# Mutating a nanobody against a ribbon-helix-helix protein

The target was a ribbon-helix-helix domain-containing protein from Alphaproteobacteria.

Target sequence: MTTPYHPPVKHSVRIDGHRTSISLEPVFWDLLRHAAARRGLAVNTLVASIDTERIGSETPPGLAGAIRIWLATHELAPRAQKGDGIASAALSKGGSDSP

Starting nanobody, numbered sequentially along the chain: QVQLVETGGGLVQPGGSLRLSCTASGFLLILYWMNWVRQAPGKGLEWLSRISPFGLFIKYADSVKGRFTISRDNAKNTLYLQMNSLQPDDTAVYFCARQDVKRYGGPFSGWSWGQGTQVTVSS

Backbone model:
Amino acid sequence: MTTPYHPPVKHSVRIDGHRTSISLEPVFWDLLRHAAARRGLAVNTLVASIDTERIGSETPPGLAGAIRIWLATHELAPRAQKGDGIASAALSKGGSDSP
Amino acid sequence: QVQLVETGGGLVQPGGSLRLSCTASGFLLILYWMNWVRQAPGKGLEWLSRISPFGLFIKYADSVKGRFTISRDNAKNTLYLQMNSLQPDDTAVYFCARQDVKRYGGPFSGWSWGQGTQVTVSS
């Protein structure tokens, strides 16, 4: 396994009936496709949802930056779910409090 | 055809809790900011809370902050409102509402609404 260094690659994505050009490195395109598939979503639907959320922030990043940030927090840095050594036995996860 | 159906209302004693659900059909919940709004008898609409597509941005009205919790399960296309420490003046019809514009355009402007669910807080 080696680090997949590569320049950004531009793809057109349809959002709200408009084509939007997005430049992401291939590793991020792969992560985005994986994240969409895991959620049963088309890639353009996931991108549209990220776009809708980023616009509501105080200082919205550009869409490509928002996608990278979203992937880093939702697909790459799952800090809470991997803290099993620290996640004390107080979590009886089988509880009835599902949303 | 956009539909929002609220459930989980009912009669509860003061200090009690209820969880409201809002199931969406005809659209994907994940694409929208979602809101809860209530209307007490003889009163106007009162905005209660909103939540962004992934829950990064959540806001509450001061009247419910600390007692109510908004959440969403995008996989089930469902919005929730957990209501704790209910008081008689929480008695109202509760609506979920879809914000139809990407940017917040002011309360209630350009929103799609459910039929509402009655919550009654009484001894």

All structures were computer models, and all effects on binding were predicted from them rather than measured.

## CDR2 and CDR1 along the target helix

The first mutant, S52D, replaced a CDR2 serine that hydrogen-bonded to and rested against the target's Glu53. It was predicted to weaken binding greatly, and no reliable pose emerged. Aspartate is larger than serine and would put a negative charge beside a glutamate, so both crowding and repulsion were plausible.

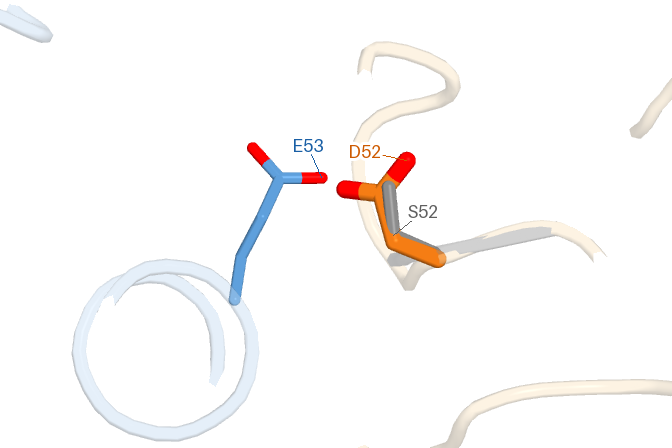
S52D overlaid on the earlier pose beside target Glu53, with the old side chain gray, the new one orange and the target residue blue. These views use one predicted model apiece and draw its polar contacts as dashes; only those that persist from model to model count as bonds in the text.

I30Q changed a CDR1 isoleucine that touched target Ser49 and hydrogen-bonded to it through the backbone. Predicted affinity decreased sharply. Glutamine kept that bond, added another to Ser49 and reached target Leu41, but the nanobody shifted, gaining some contacts and losing those with target Thr45 and Gly56. The extra bond apparently did not pay for the rearrangement.

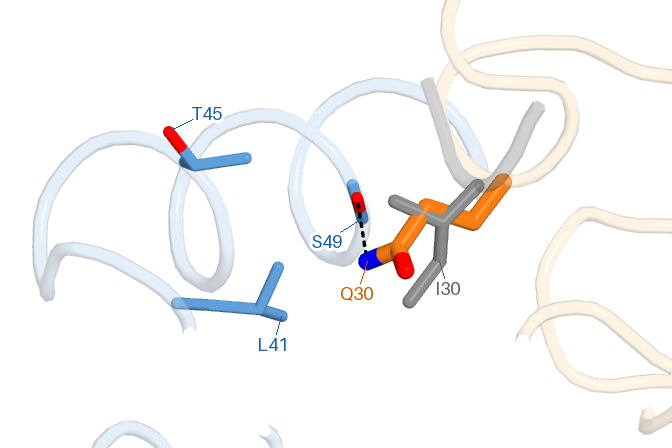
I30Q with target Leu41, Thr45 and Ser49.

L56T replaced a CDR2 leucine that lay against target Glu53. The predicted effect was strongly positive, and this mutant became the incumbent. Threonine preserved the contact and hydrogen-bonded to Glu53, while the binder's Gly55 gave up its backbone bond to that residue. A small hydroxyl-bearing side chain probably suited the carboxylate better than a hydrocarbon did.

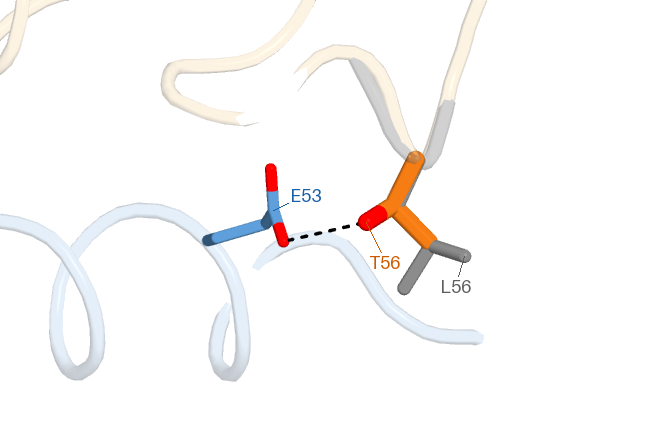
L56T with target Glu53.

With Thr56 carried forward, S52N again replaced the serine bonded to target Glu53. Predicted affinity fell steeply, and the nanobody could not be placed with confidence. Since asparagine is neutral, size or hydrogen-bond geometry looked a better explanation for this position than charge alone.

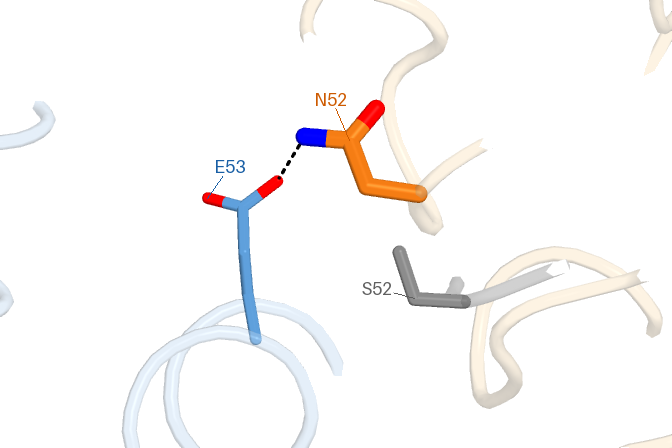
S52N with target Glu53.

T56K exchanged the threonine bonded to target Glu53 for lysine. It was predicted to weaken binding. Despite its complementary charge, lysine formed no salt bridge with Glu53 and only grazed target His74 in an altered pose. It may have been too long to use threonine's bonding site.

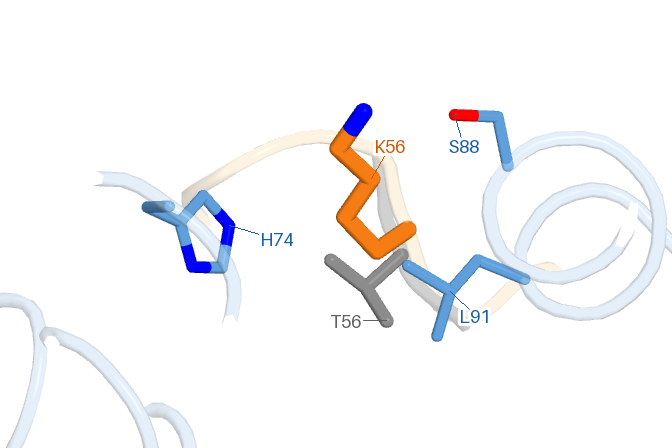
T56K with target His74, Ser88 and Leu91, the old binder overlaid on the new pose.

## CDR3 away from the contact surface

W111F changed a CDR3 tryptophan that had no consistent contact with the target. The predicted effect was neutral, and the incumbent stayed. Phenylalanine made no lasting contact either, which probably explained the indifference.

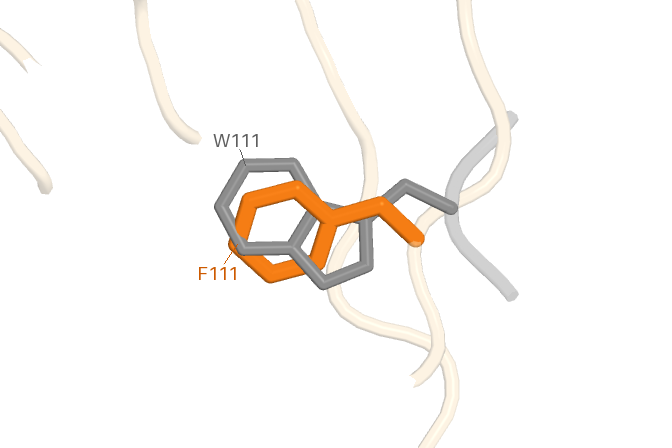
W111F, with no target residue near enough to draw.

## Hydrophobic side chains of CDR1 and CDR2

I30Y replaced the isoleucine whose backbone bonded to target Ser49. It was predicted to weaken binding substantially. Tyrosine retained the bond and touched target Leu41, but the pose moved. Both longer replacements had now reached Leu41 and displaced the nanobody, suggesting limited room here.

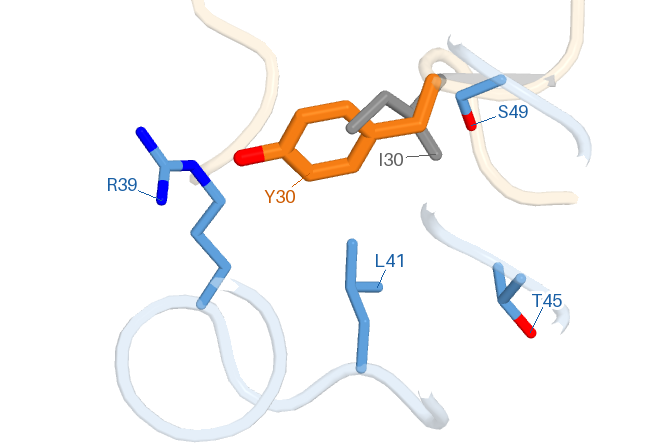
I30Y with target Arg39, Leu41, Thr45 and Ser49.

Next door, L31Y altered a leucine nestled against target Thr45 and Ala48. The predicted effect was strongly negative. Tyrosine touched both and added a hydrogen bond to Thr45, yet the nanobody moved, perhaps because the ring was too bulky for this face of the helix.

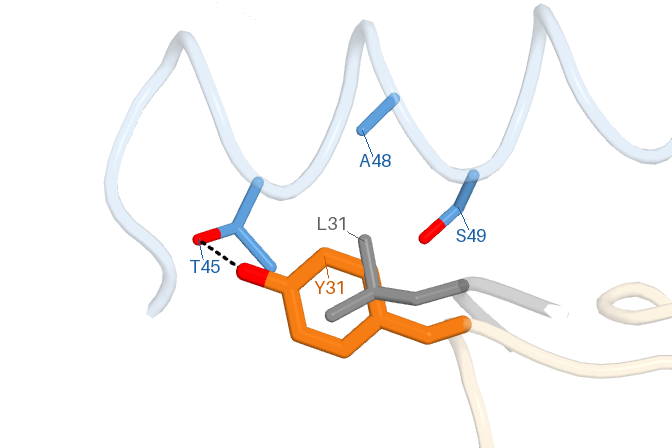
L31Y with target Thr45, Ala48 and Ser49.

F57K removed a CDR2 ring that leaned on target Glu53 and Ser57. Predicted affinity decreased greatly. Lysine found no stable partner, and in the changed pose binder Thr56 lost its packing against Glu53 and binder Lys102 its salt bridge to target Asp16. The flat ring probably steadied the interface in a way a flexible, charged chain could not.

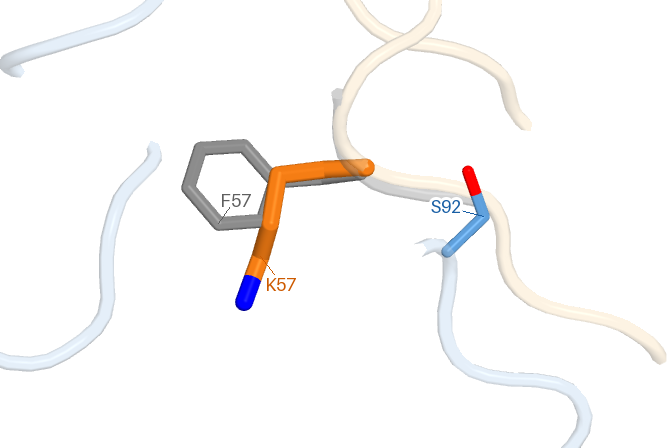
F57K with target Ser92, the old binder overlaid on the new pose.

F54L shrank the CDR2 phenylalanine seated among target Leu46, Ser49, Ile50, Glu53 and Trp70, its backbone bonded to Glu53. The predicted effect was negative. Leucine kept all those contacts, but the pose shifted and contacts elsewhere were reshuffled. It likely filled this largely hydrophobic patch less completely.

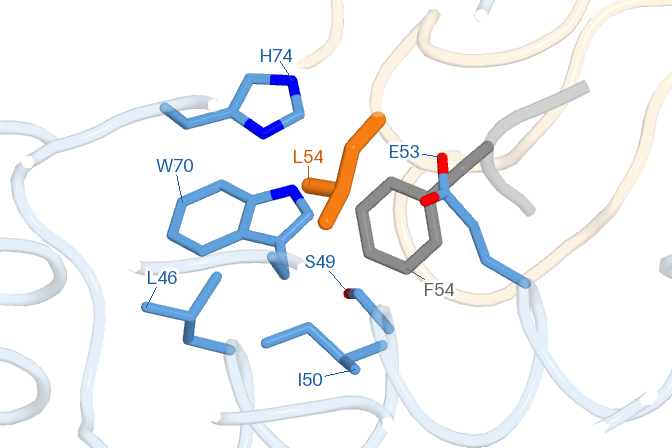
F54L with target Leu46, Ser49, Ile50, Glu53, Trp70 and His74.

## CDR3 near the target's aspartates

K102R changed the CDR3 lysine that formed a salt bridge with target Asp16. It was predicted to strengthen binding and joined L56T in the incumbent. Arginine lay against target Asp16 and Ile55, formed a salt bridge with Asp51 and hydrogen-bonded to Thr52. The binder's Trp33 and Val101 also gained contacts with the helix, while its Leu31 and Thr56 lost some packing. The broad guanidinium group probably helped by engaging several partners at once.

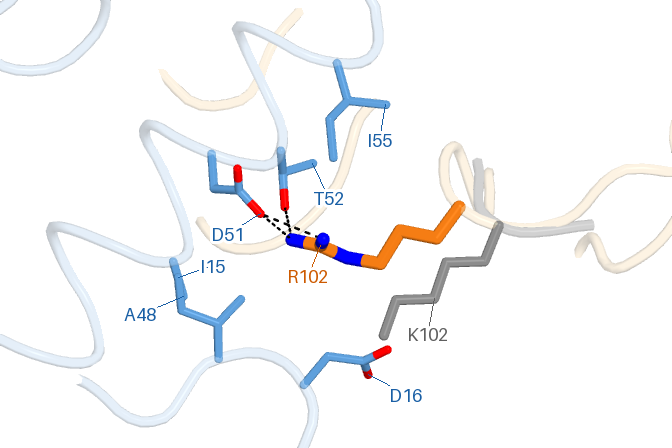
K102R with target Ile15, Asp16, Ala48, Asp51, Thr52 and Ile55, the old binder overlaid on the new pose.

V101F enlarged the neighboring valine, which touched target Thr52 and Ile55. Predicted affinity decreased. Phenylalanine touched the same residues, but binder Arg102 lost its hold on both and gained a salt bridge to target Asp16. The ring may have competed with arginine for that surface.

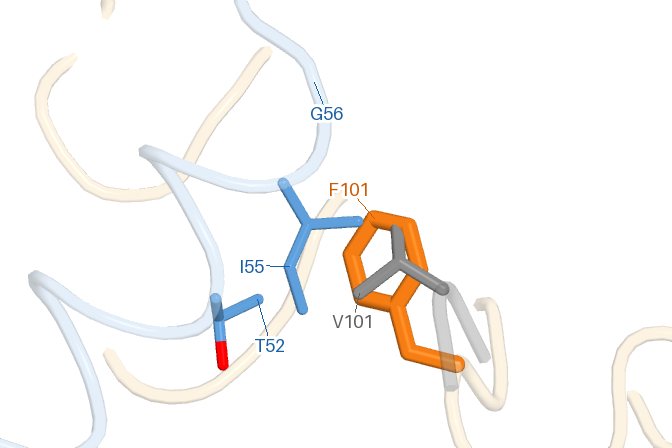
V101F with target Thr52, Ile55 and Gly56.

## Around the target's Thr52 and Glu53

W33Y replaced a CDR1 tryptophan that covered target Thr52, Glu53 and Gly56 and hydrogen-bonded to the Thr52 backbone. Predicted affinity was essentially unchanged, so tryptophan stayed. Tyrosine covered the same residues and bonded to the Glu53 backbone instead. Either aromatic hydrogen-bond donor seemed adequate.

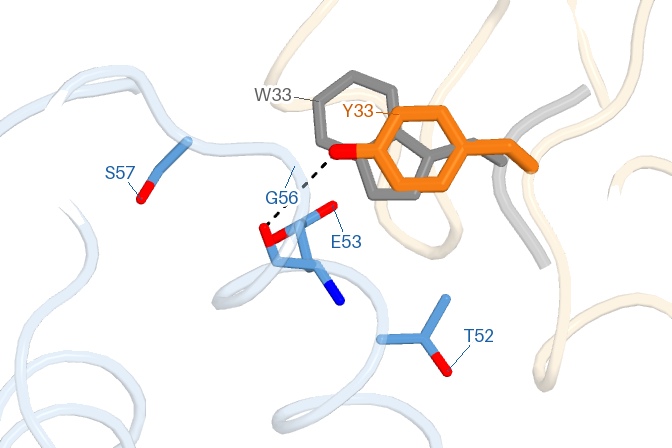
W33Y with target Thr52, Glu53, Gly56 and Ser57.

Y32R changed a CDR1 tyrosine that only brushed target Thr52. The predicted effect was strongly negative. Arginine made no persistent contact, the pose moved, and the binder's Trp33 and Val101 lost packing against the helix. The tyrosine ring may therefore have been supporting the surrounding loops.

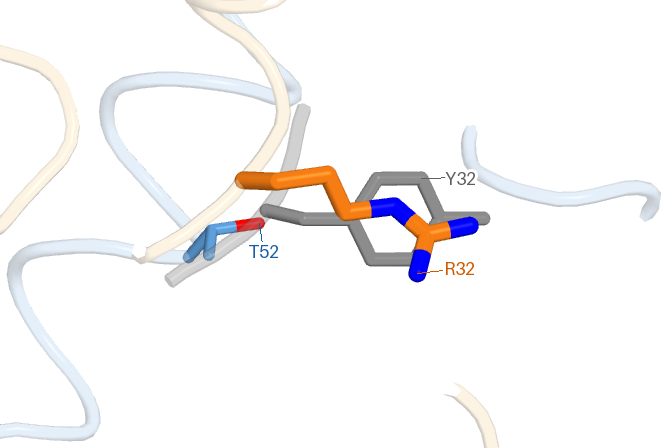
Y32R with target Thr52.

S52N was then tried with Arg102 present, replacing the serine still bonded to target Glu53. It was predicted to weaken binding. This time asparagine kept both the bond and the packing, but the nanobody shifted and its Phe57 came off Glu53. That again suggested a site sized for serine.

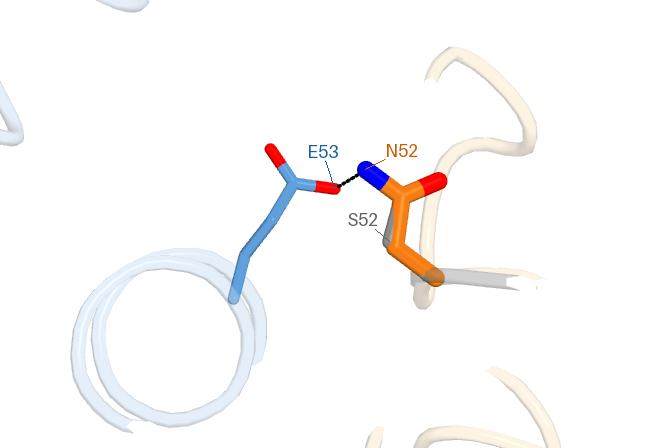
S52N beside target Glu53.

Y32F removed the hydroxyl from the tyrosine that skimmed target Thr52. Predicted affinity barely changed, and the incumbent was retained. Phenylalanine made the same faint contact, suggesting that the ring mattered more than its hydroxyl.

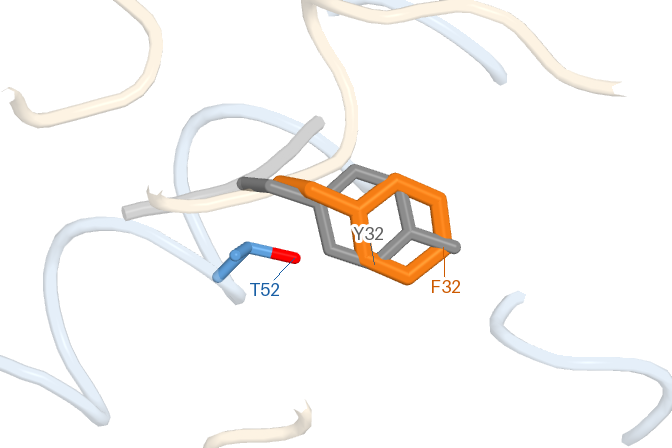
Y32F with target Thr52.

## The whole interface

The best design carried L56T and K102R. Its interface was modelled with confidence, and its predicted affinity was far higher than that of the start.

Final sequence: QVQLVETGGGLVQPGGSLRLSCTASGFLLILYWMNWVRQAPGKGLEWLSRISPFGTFIKYADSVKGRFTISRDNAKNTLYLQMNSLQPDDTAVYFCARQDVRRYGGPFSGWSWGQGTQVTVSS

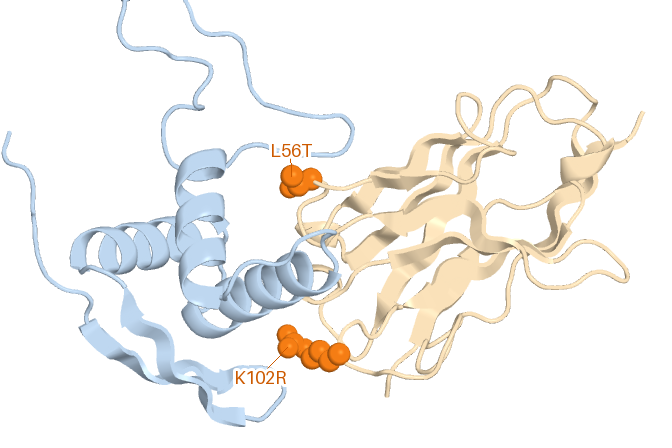
The final complex, with the target pale blue, the binder pale orange and the L56T and K102R side chains as orange spheres.

The predictions favored a binder that gripped the target helix from Leu46 to Gly56, with CDR2 gathered around Glu53. On the binder, that meant a small hydrogen-bonding Ser52, an aromatic Phe54 in the hydrophobic patch and a ring at Phe57. Threonine was preferred to leucine or lysine at position 56, although it was no longer among the final model's main contacts. In CDR3, they favored Arg102 facing target Asp51 and Thr52, with a compact Val101 beside it. In CDR1, they favored aliphatic Ile30 and Leu31, tyrosine or phenylalanine at 32, and tryptophan or tyrosine at 33.

They disfavored larger side chains at binder positions 30, 31, 52 and 101, a smaller one at 54, and positive charges at 32, 56 and 57. Extra hydrogen bonds brought no net predicted benefit when they came with a displaced pose.